Side-chain changes in a minibinder against an SRPBCC family protein

The target is an SRPBCC family protein from Nitriliruptor sp.

Target sequence: MPTVSSSIEIAAPEEPVWDLESDPRRYPEWVVATDRMLDVPSDALRHGATYREYGGVAPFKSESEWLVTVFEPHRRQVHLGDDGTVELELTIEIEPIDGGSRLTHTLEARPRGLLGALLRLMWPLIVSRRLQRSNDQTVANAKRLVESGST

Starting binder: SSSSAASAGSGLSDEEKKATIRSFMKRFRSLGERDKSIDEGDPAFFREFNELFAEMRAFFAHNPELLEEALAQ

A model of the two together, with the target as the first chain:
């Protein structure tokens, strides 16, 4: 299955990283693949929370529905997304390290149907590189926001 | 020489379908090589990618067995 993973070290404890990750209202500020939120809870995320967004990696933009299936405070979240063509599994991991935290985003894509089959054909040459770049920039953005205190 | 080998009402022969798929893969490989060498989203790249994707989508909607066959390899 197509998978990309990005890690970055952040000079901050886990809590501010977790707080940023758990606030979907702010995703358009720093998540490269999130253009805007369509439907979000009024509170921070928790297990079983859902949200909807518009986004993706150009040229593939769509509306997607997301469900938080794992929520282990300050350590790990798993979000399961679906846009009708691709099921997405985002794993967010925060690990303490000397001098801060390590943030990892791992995204697995499970394409379905005709469009999904076409994406599987295109994955090795184009899609994986663009998705990897998006994922790398997203964790870099999180680092900037947390370290600058712009939360 | 006979010019018709297709069934009545059919659009493309098996040979024409194979040639179409080879063309798709050649164009797709060409786009992939360009994507490695460009820094950011080139508007011409996105236009060509979208055109290819739309053509492939239309073709495989009418020929789903050919797509499944390619993916099984």
């Amino acid at each position: 299955m197509p998978t990309v993973s990005s890690s970055i070290e952040i000079a901050a404890p886990e809590e501010p990283v977790w707080d940023l990750e758990s606030d979907p209202r702010r995703y358009p500020e720093w998540v490269v693949a999130t253009d805007r939120m369509l439907d979000v809870p009024s509170d921070a995320l928790r297990h079983g929370a859902t949200y909807r967004e518009y986004g993706g990696v150009a040229p593939f933009k769509s509306e997607s529905e997301w469900l938080v299936t794992v929520f282990e405070p300050h350590r790990r979240q798993v979000h399961l997304g679906d846009d009708g063509t691709v099921e997405l599994e985002l794993t967010i991991e925060i690990e303490p390290i000397d001098g801060g935290s390590r943030l990892t985003h791992t995204l697995e894509a499970r394409p379905r149907g005709l469009l999904g089959a076409l994406l599987r054909l295109m994955w090795p040459l184009i899609v994986s590189r663009r998705l990897q770049r998006s994922n790398d920039q997203t964790v870099a953005n999180a680092k900037r926001l947390v370290e600058s205190g712009s939360t | 020489s006979s010019s018709s080998a297709a069934s009545a009402g059919s659009g493309l022969s098996d040979e024409e379908k194979k040639a179409t798929i080879r063309s798709f893969m050649k164009r797709f490989r060409s786009l992939g090589e360009r994507d490695k060498s460009i820094d950011e989203g080139d508007p011409a790249f996105f236009r060509e990618f979208n055109e290819l994707f739309a053509e492939m989508r239309a073709f495989f909607a009418h020929n789903p067995e050919l797509l499944e066959e390619a993916l099984a390899q």

All structures and binding effects are computed, not measured.

1. Phe28Tyr + Lys36Ser + Phe53Pro is predicted to bind worse than the starting design, its parent. No reliable complex emerges. In the parent, binder Phe28 lies against target Met122, Leu125 and Ile126, and Phe53 against target Phe60, Leu115, Leu118 and Met122. Proline removes the latter ring and may distort helix 3, though the changes cannot be separated.

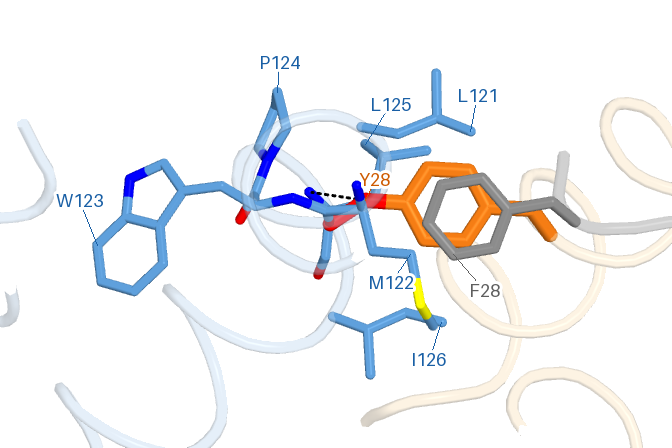
Phe28Tyr near target Met122, Leu125 and Ile126, with the old side chain gray, the new one orange and target residues blue. In every panel, a dashed line is a polar contact in that particular model; the text goes by what most predictions agree on, which may be fewer bonds.

2. Asp35Tyr + Phe60Tyr is predicted to bind worse, with an uncertain binding mode. Tyrosine cannot replace the salt bridges from binder Asp35, in helix 2, to target Arg129, Arg130 and Arg133. Binder Phe60, which meets target Leu118, also acquires a hydroxyl that may be costly to bury.

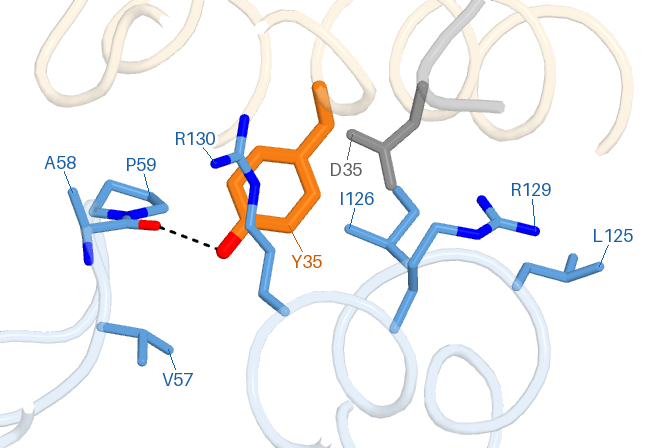
Asp35Tyr near target Ile126, Arg129 and Arg130.

3. With Phe46Leu + Ala61Arg, the design is predicted to bind better and becomes the parent. In helix 3, Leu46 keeps the ring's contacts with target loop residues Ala58 and Pro59, while Arg61, like alanine, only grazes target Leu114. Binder Glu40 gains a backbone hydrogen bond to target Arg130, which may contribute.

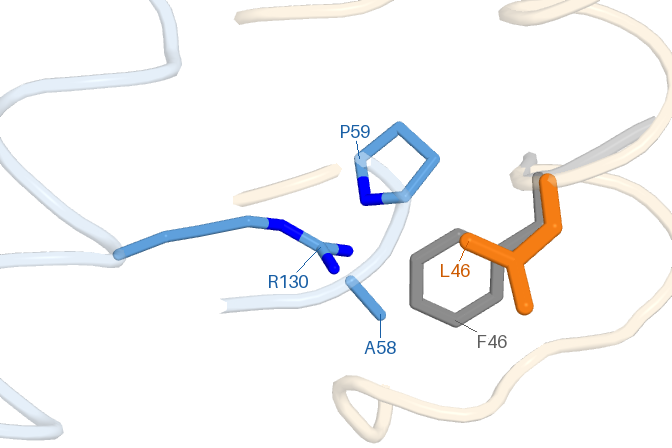
Phe46Leu beside target Ala58 and Pro59.

4. Asp35Glu + Glu40Trp is predicted to bind worse and cannot be placed reliably. Both original residues engage target Arg130. Glutamate preserves the charge at 35, so its extra length, or the bulky, uncharged tryptophan in the binder's loop, may be responsible.

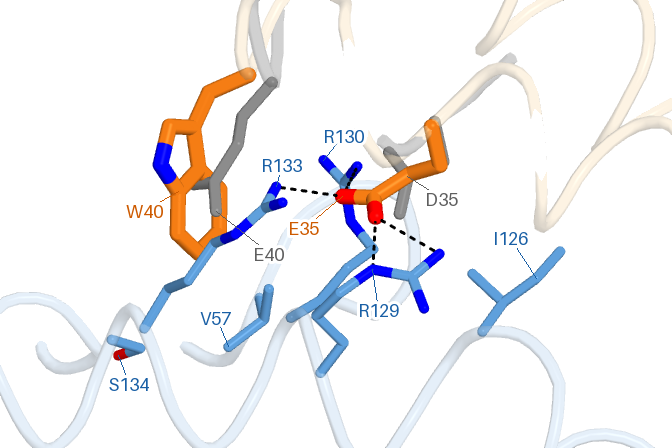
Asp35Glu and Glu40Trp near target Arg129, Arg130 and Arg133.

5. Phe28Arg + Arg57His is predicted to bind far better and is carried forward. Arg28 gives up the ring's contact with target Ile126 but stays against Met122 and Leu125 and hydrogen-bonds to the Leu121 backbone. In helix 3, His57 retains target Leu115 and Leu118 and adds Leu114, against which binder Arg61 now settles. Both the polar anchor and the broader packing plausibly help.

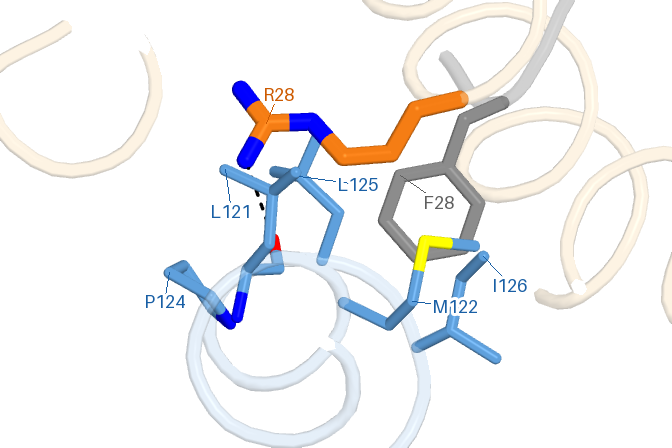
Phe28Arg near target Leu121, Met122 and Leu125.

6. The variant Glu40Arg + Phe53Ala + Phe60Leu is predicted to bind far worse, and its position on the target is unresolved. Alanine removes the ring that spans target Phe60, Leu115, Leu118, Leu119 and Met122, probably leaving a cavity. Leu60 also shrinks a side chain facing target Leu118, and Arg40 puts positive charge where glutamate met target Arg130.

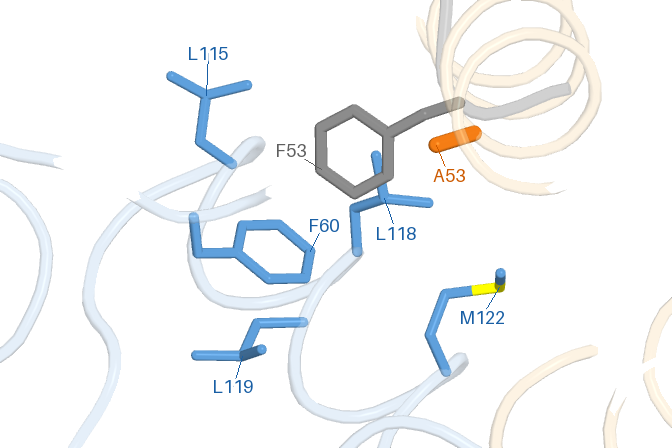
Phe53Ala among target Phe60, Leu115, Leu118, Leu119 and Met122.

7. Gly32Leu + Arg61Lys is predicted to bind worse. Leucine reaches target Pro124 and Leu125, where glycine made only marginal contact, but binder Arg29 loses target Leu125 and Asp35 no longer rests against target Arg130. The added bulk may displace helix 2. Lys61 also makes less contact with target Leu114 than arginine did.

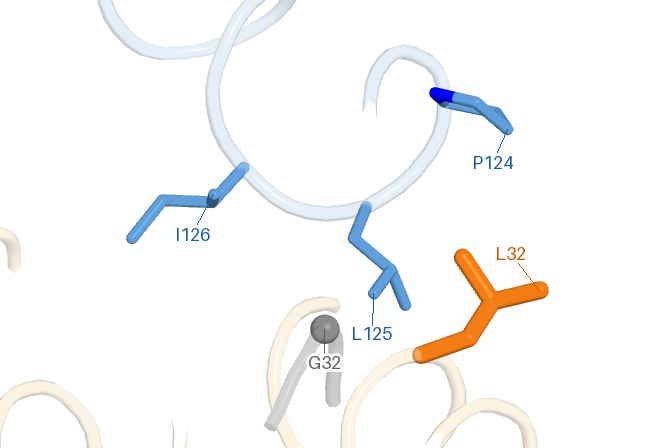
Gly32Leu beside target Pro124 and Leu125.

8. Combining Lys18Arg + Glu40Pro + Phe49Val gives a new parent that is predicted to bind better. Position 18 has no lasting target contact. Pro40 keeps the backbone hydrogen bond to target Arg130 and may stiffen the loop. Val49 retains target Pro59 and Phe60 but releases Met122 and Ile126, while binder Asn50 gains target Pro59 and Asp35 loses its salt bridge to target Arg129. The contacts alone do not explain the improvement.

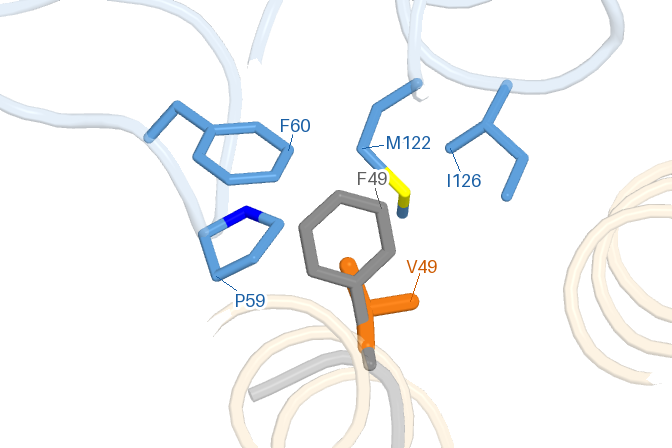
Phe49Val near target Pro59, Phe60, Met122 and Ile126.

9. Asp35Trp + Leu67Tyr is predicted to bind far worse, yielding no dependable complex. Tryptophan removes the carboxylate paired with target Arg130 and Arg133, a likely cost. Tyrosine also enlarges a helix 4 side chain that sits against target Ala117 and Leu121.

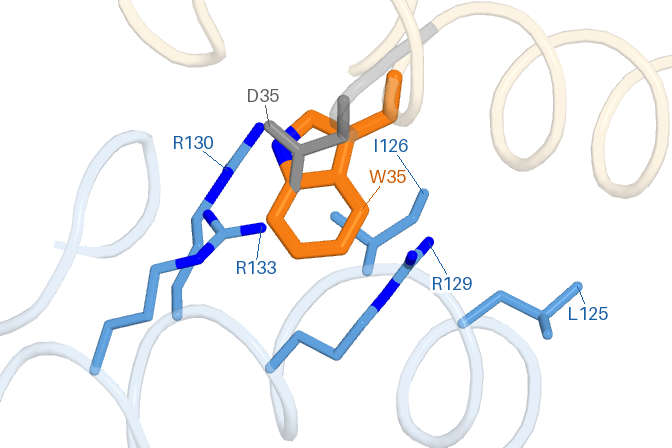
Asp35Trp near target Arg129, Arg130 and Arg133.

10. Arg29Asp + Glu65Ala is predicted to bind about as well as the parent, which is retained. Position 29, in helix 2, touches target Leu125 with either charge, and position 65 has no persistent contact before or after. Neither charge appears essential.

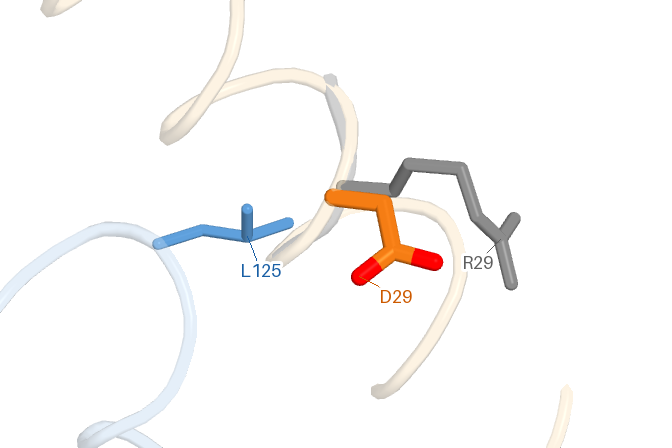
Arg29Asp beside target Leu125.

11. Ile38Val + Val49Pro + Met56Phe is predicted to bind far worse, with no clear binding mode. Proline may disrupt helix 3 where valine meets target Pro59 and Phe60, and a rigid ring may fit target Leu121 and Met122 less readily than flexible methionine. Ile38, in the binder's loop, only brushes target Arg130 in the parent.

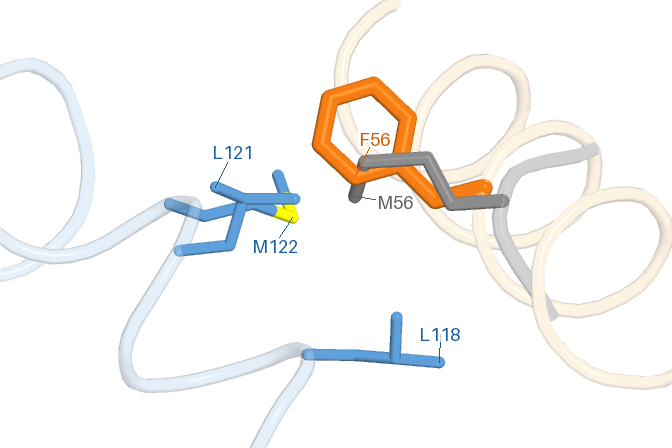
Met56Phe near target Leu118, Leu121 and Met122.

12. With Arg28Glu + Phe53Tyr + Leu67Tyr, the design is predicted to bind far worse. Tyr53 and Tyr67 keep their predecessors' contacts and add hydrogen bonds to the backbones of target Leu115 and Ala117, respectively. Glu28 touches target Met122 but cannot donate arginine's hydrogen bond to the Leu121 backbone. That loss, or the cost of burying hydroxyls, may outweigh the new bonds.

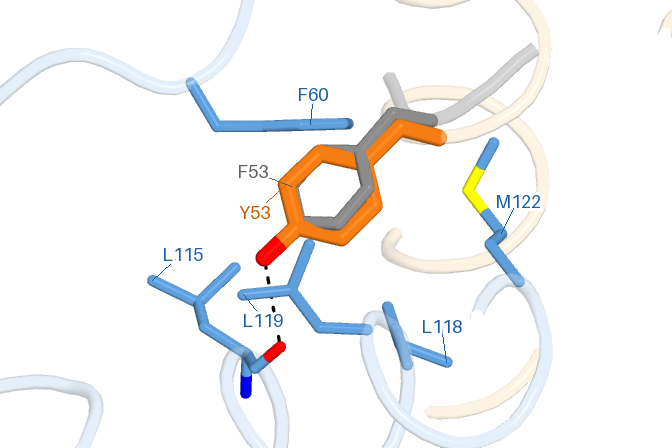
Phe53Tyr among target Phe60, Leu115, Leu118, Leu119 and Met122.

13. Lys36Glu + Leu46Arg is predicted to bind far worse. Glu36, in helix 2, removes a like-charge pairing with target Arg129 but only skims Arg133. Arg46 largely loses leucine's contact with target Ala58 and Pro59, and binder Pro40 loses its hydrogen bond to target Arg130. Charge at 46 probably suits this nonpolar loop poorly.

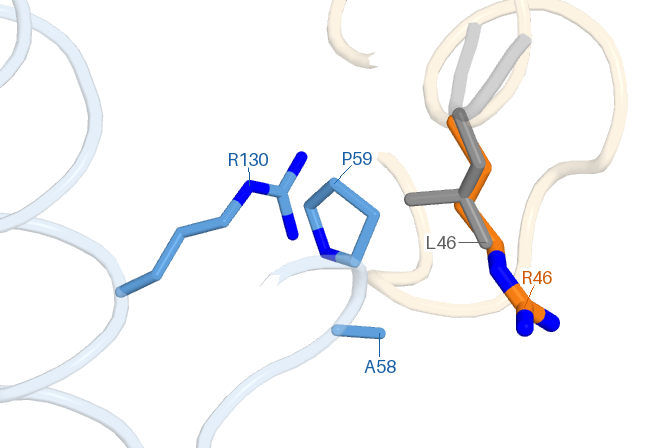
Leu46Arg near target Ala58, Pro59 and Arg130.

14. The pair Asn50Tyr + His57Ile is predicted to bind far worse. Tyr50 meets target Pro59 as asparagine did, while Ile57 keeps target Leu115 and Leu118 but loses Leu114. Binder Gly32 also loses a backbone hydrogen bond to target Arg129, suggesting a wider shift in the fit.

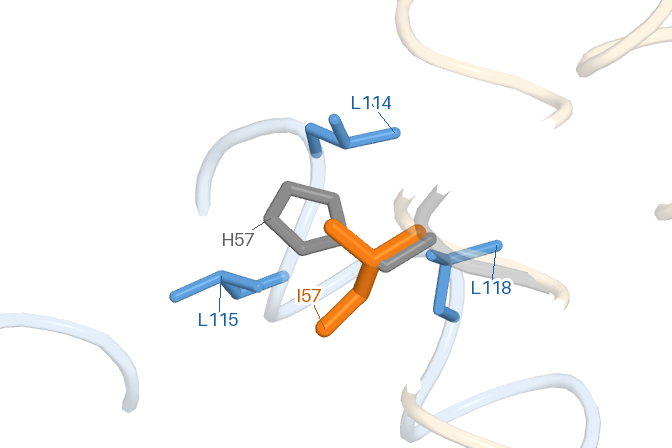
His57Ile near target Leu114, Leu115 and Leu118.

15. For Arg29Met + Lys36Val + Phe45Tyr, predicted binding is essentially unchanged, and the parent stays. Met29 still touches target Leu125, and Tyr45, in helix 3, still lies against target Arg130. Val36 replaces the like-charge pairing at target Arg129 with nonpolar contact, suggesting that the repulsion costs little.

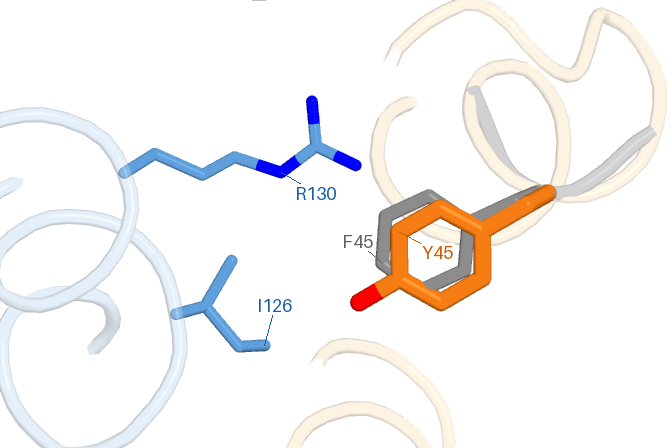
Phe45Tyr near target Ile126 and Arg130.

16. Leu52Phe + Phe60Val is predicted to bind far worse. Phe52 keeps leucine's contact with target Met122, but Val60 trades target Leu118 and Leu121 for Leu114. Valine is probably too short to replace the ring, and the hydrogen bond from binder Gly32 to target Arg129 also disappears.

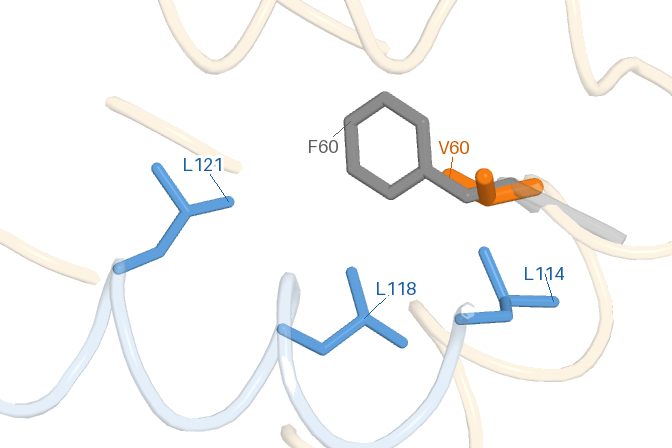
Phe60Val near target Leu114, Leu118 and Leu121.

17. Finally, Leu52Gly + Leu67Val is predicted to bind far worse. Glycine abandons target Met122 and may destabilize helix 3. Val67 loses target Leu121 and only grazes Leu114 and Ala117. Both changes strip nonpolar packing, a likely cause of the decline.

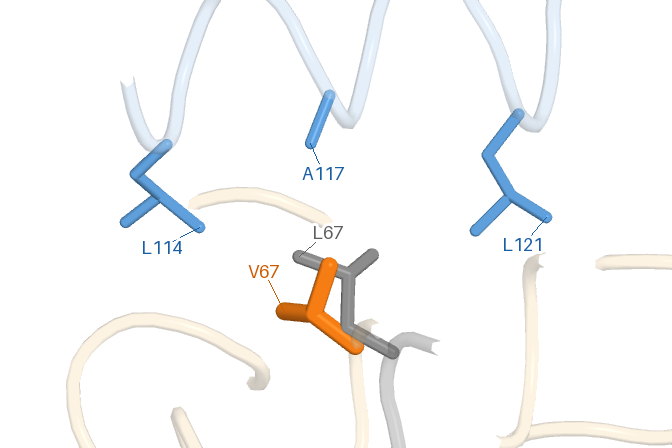
Leu67Val near target Leu114, Ala117 and Leu121.

The best design comes from round 8 and carries Lys18Arg + Phe28Arg + Glu40Pro + Phe46Leu + Phe49Val + Arg57His + Ala61Arg. It is predicted to bind far better than the start, with a confidently modelled interface.

Final binder: SSSSAASAGSGLSDEEKRATIRSFMKRRRSLGERDKSIDPGDPAFLREVNELFAEMHAFFRHNPELLEEALAQ

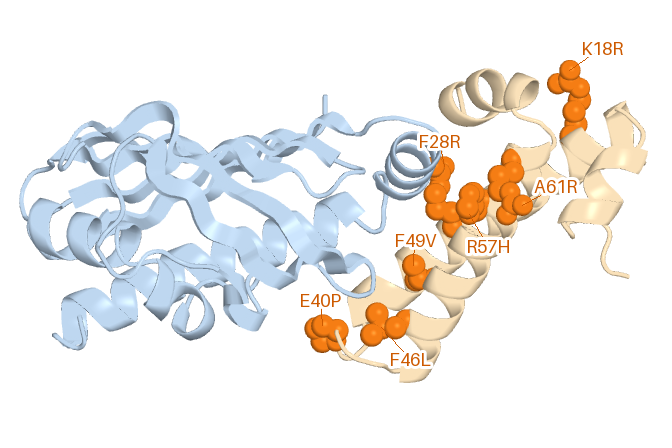
The final complex, with the target pale blue, the binder pale orange and side chains that differ from the start as orange spheres.

The predictions favor a binder that covers the target's nonpolar stretch from Leu114 to Met122 with Leu52, Phe53, Met56, His57, Phe60, Leu67 and Leu71, and meets the target's Ala58–Phe60 segment with the aliphatic Leu46 and Val49. They also favor polar anchors: Arg28 to the target Leu121 backbone, Asp35 to target Arg130 and Arg133, and backbone hydrogen bonds from Gly32 and Pro40 to target Arg129 and Arg130. Binder positions 29, 36, 45 and 65 tolerate the alternatives in rounds 10 and 15.

Because changes are tested in groups, individual effects remain inferences. On that basis, the predictions argue against proline at 49 or 53, smaller residues at 52, 53, 60 or 67, tyrosine at 53, 60 or 67, bulk at 32, an acid at 28, arginine at 46 and replacement of Asp35.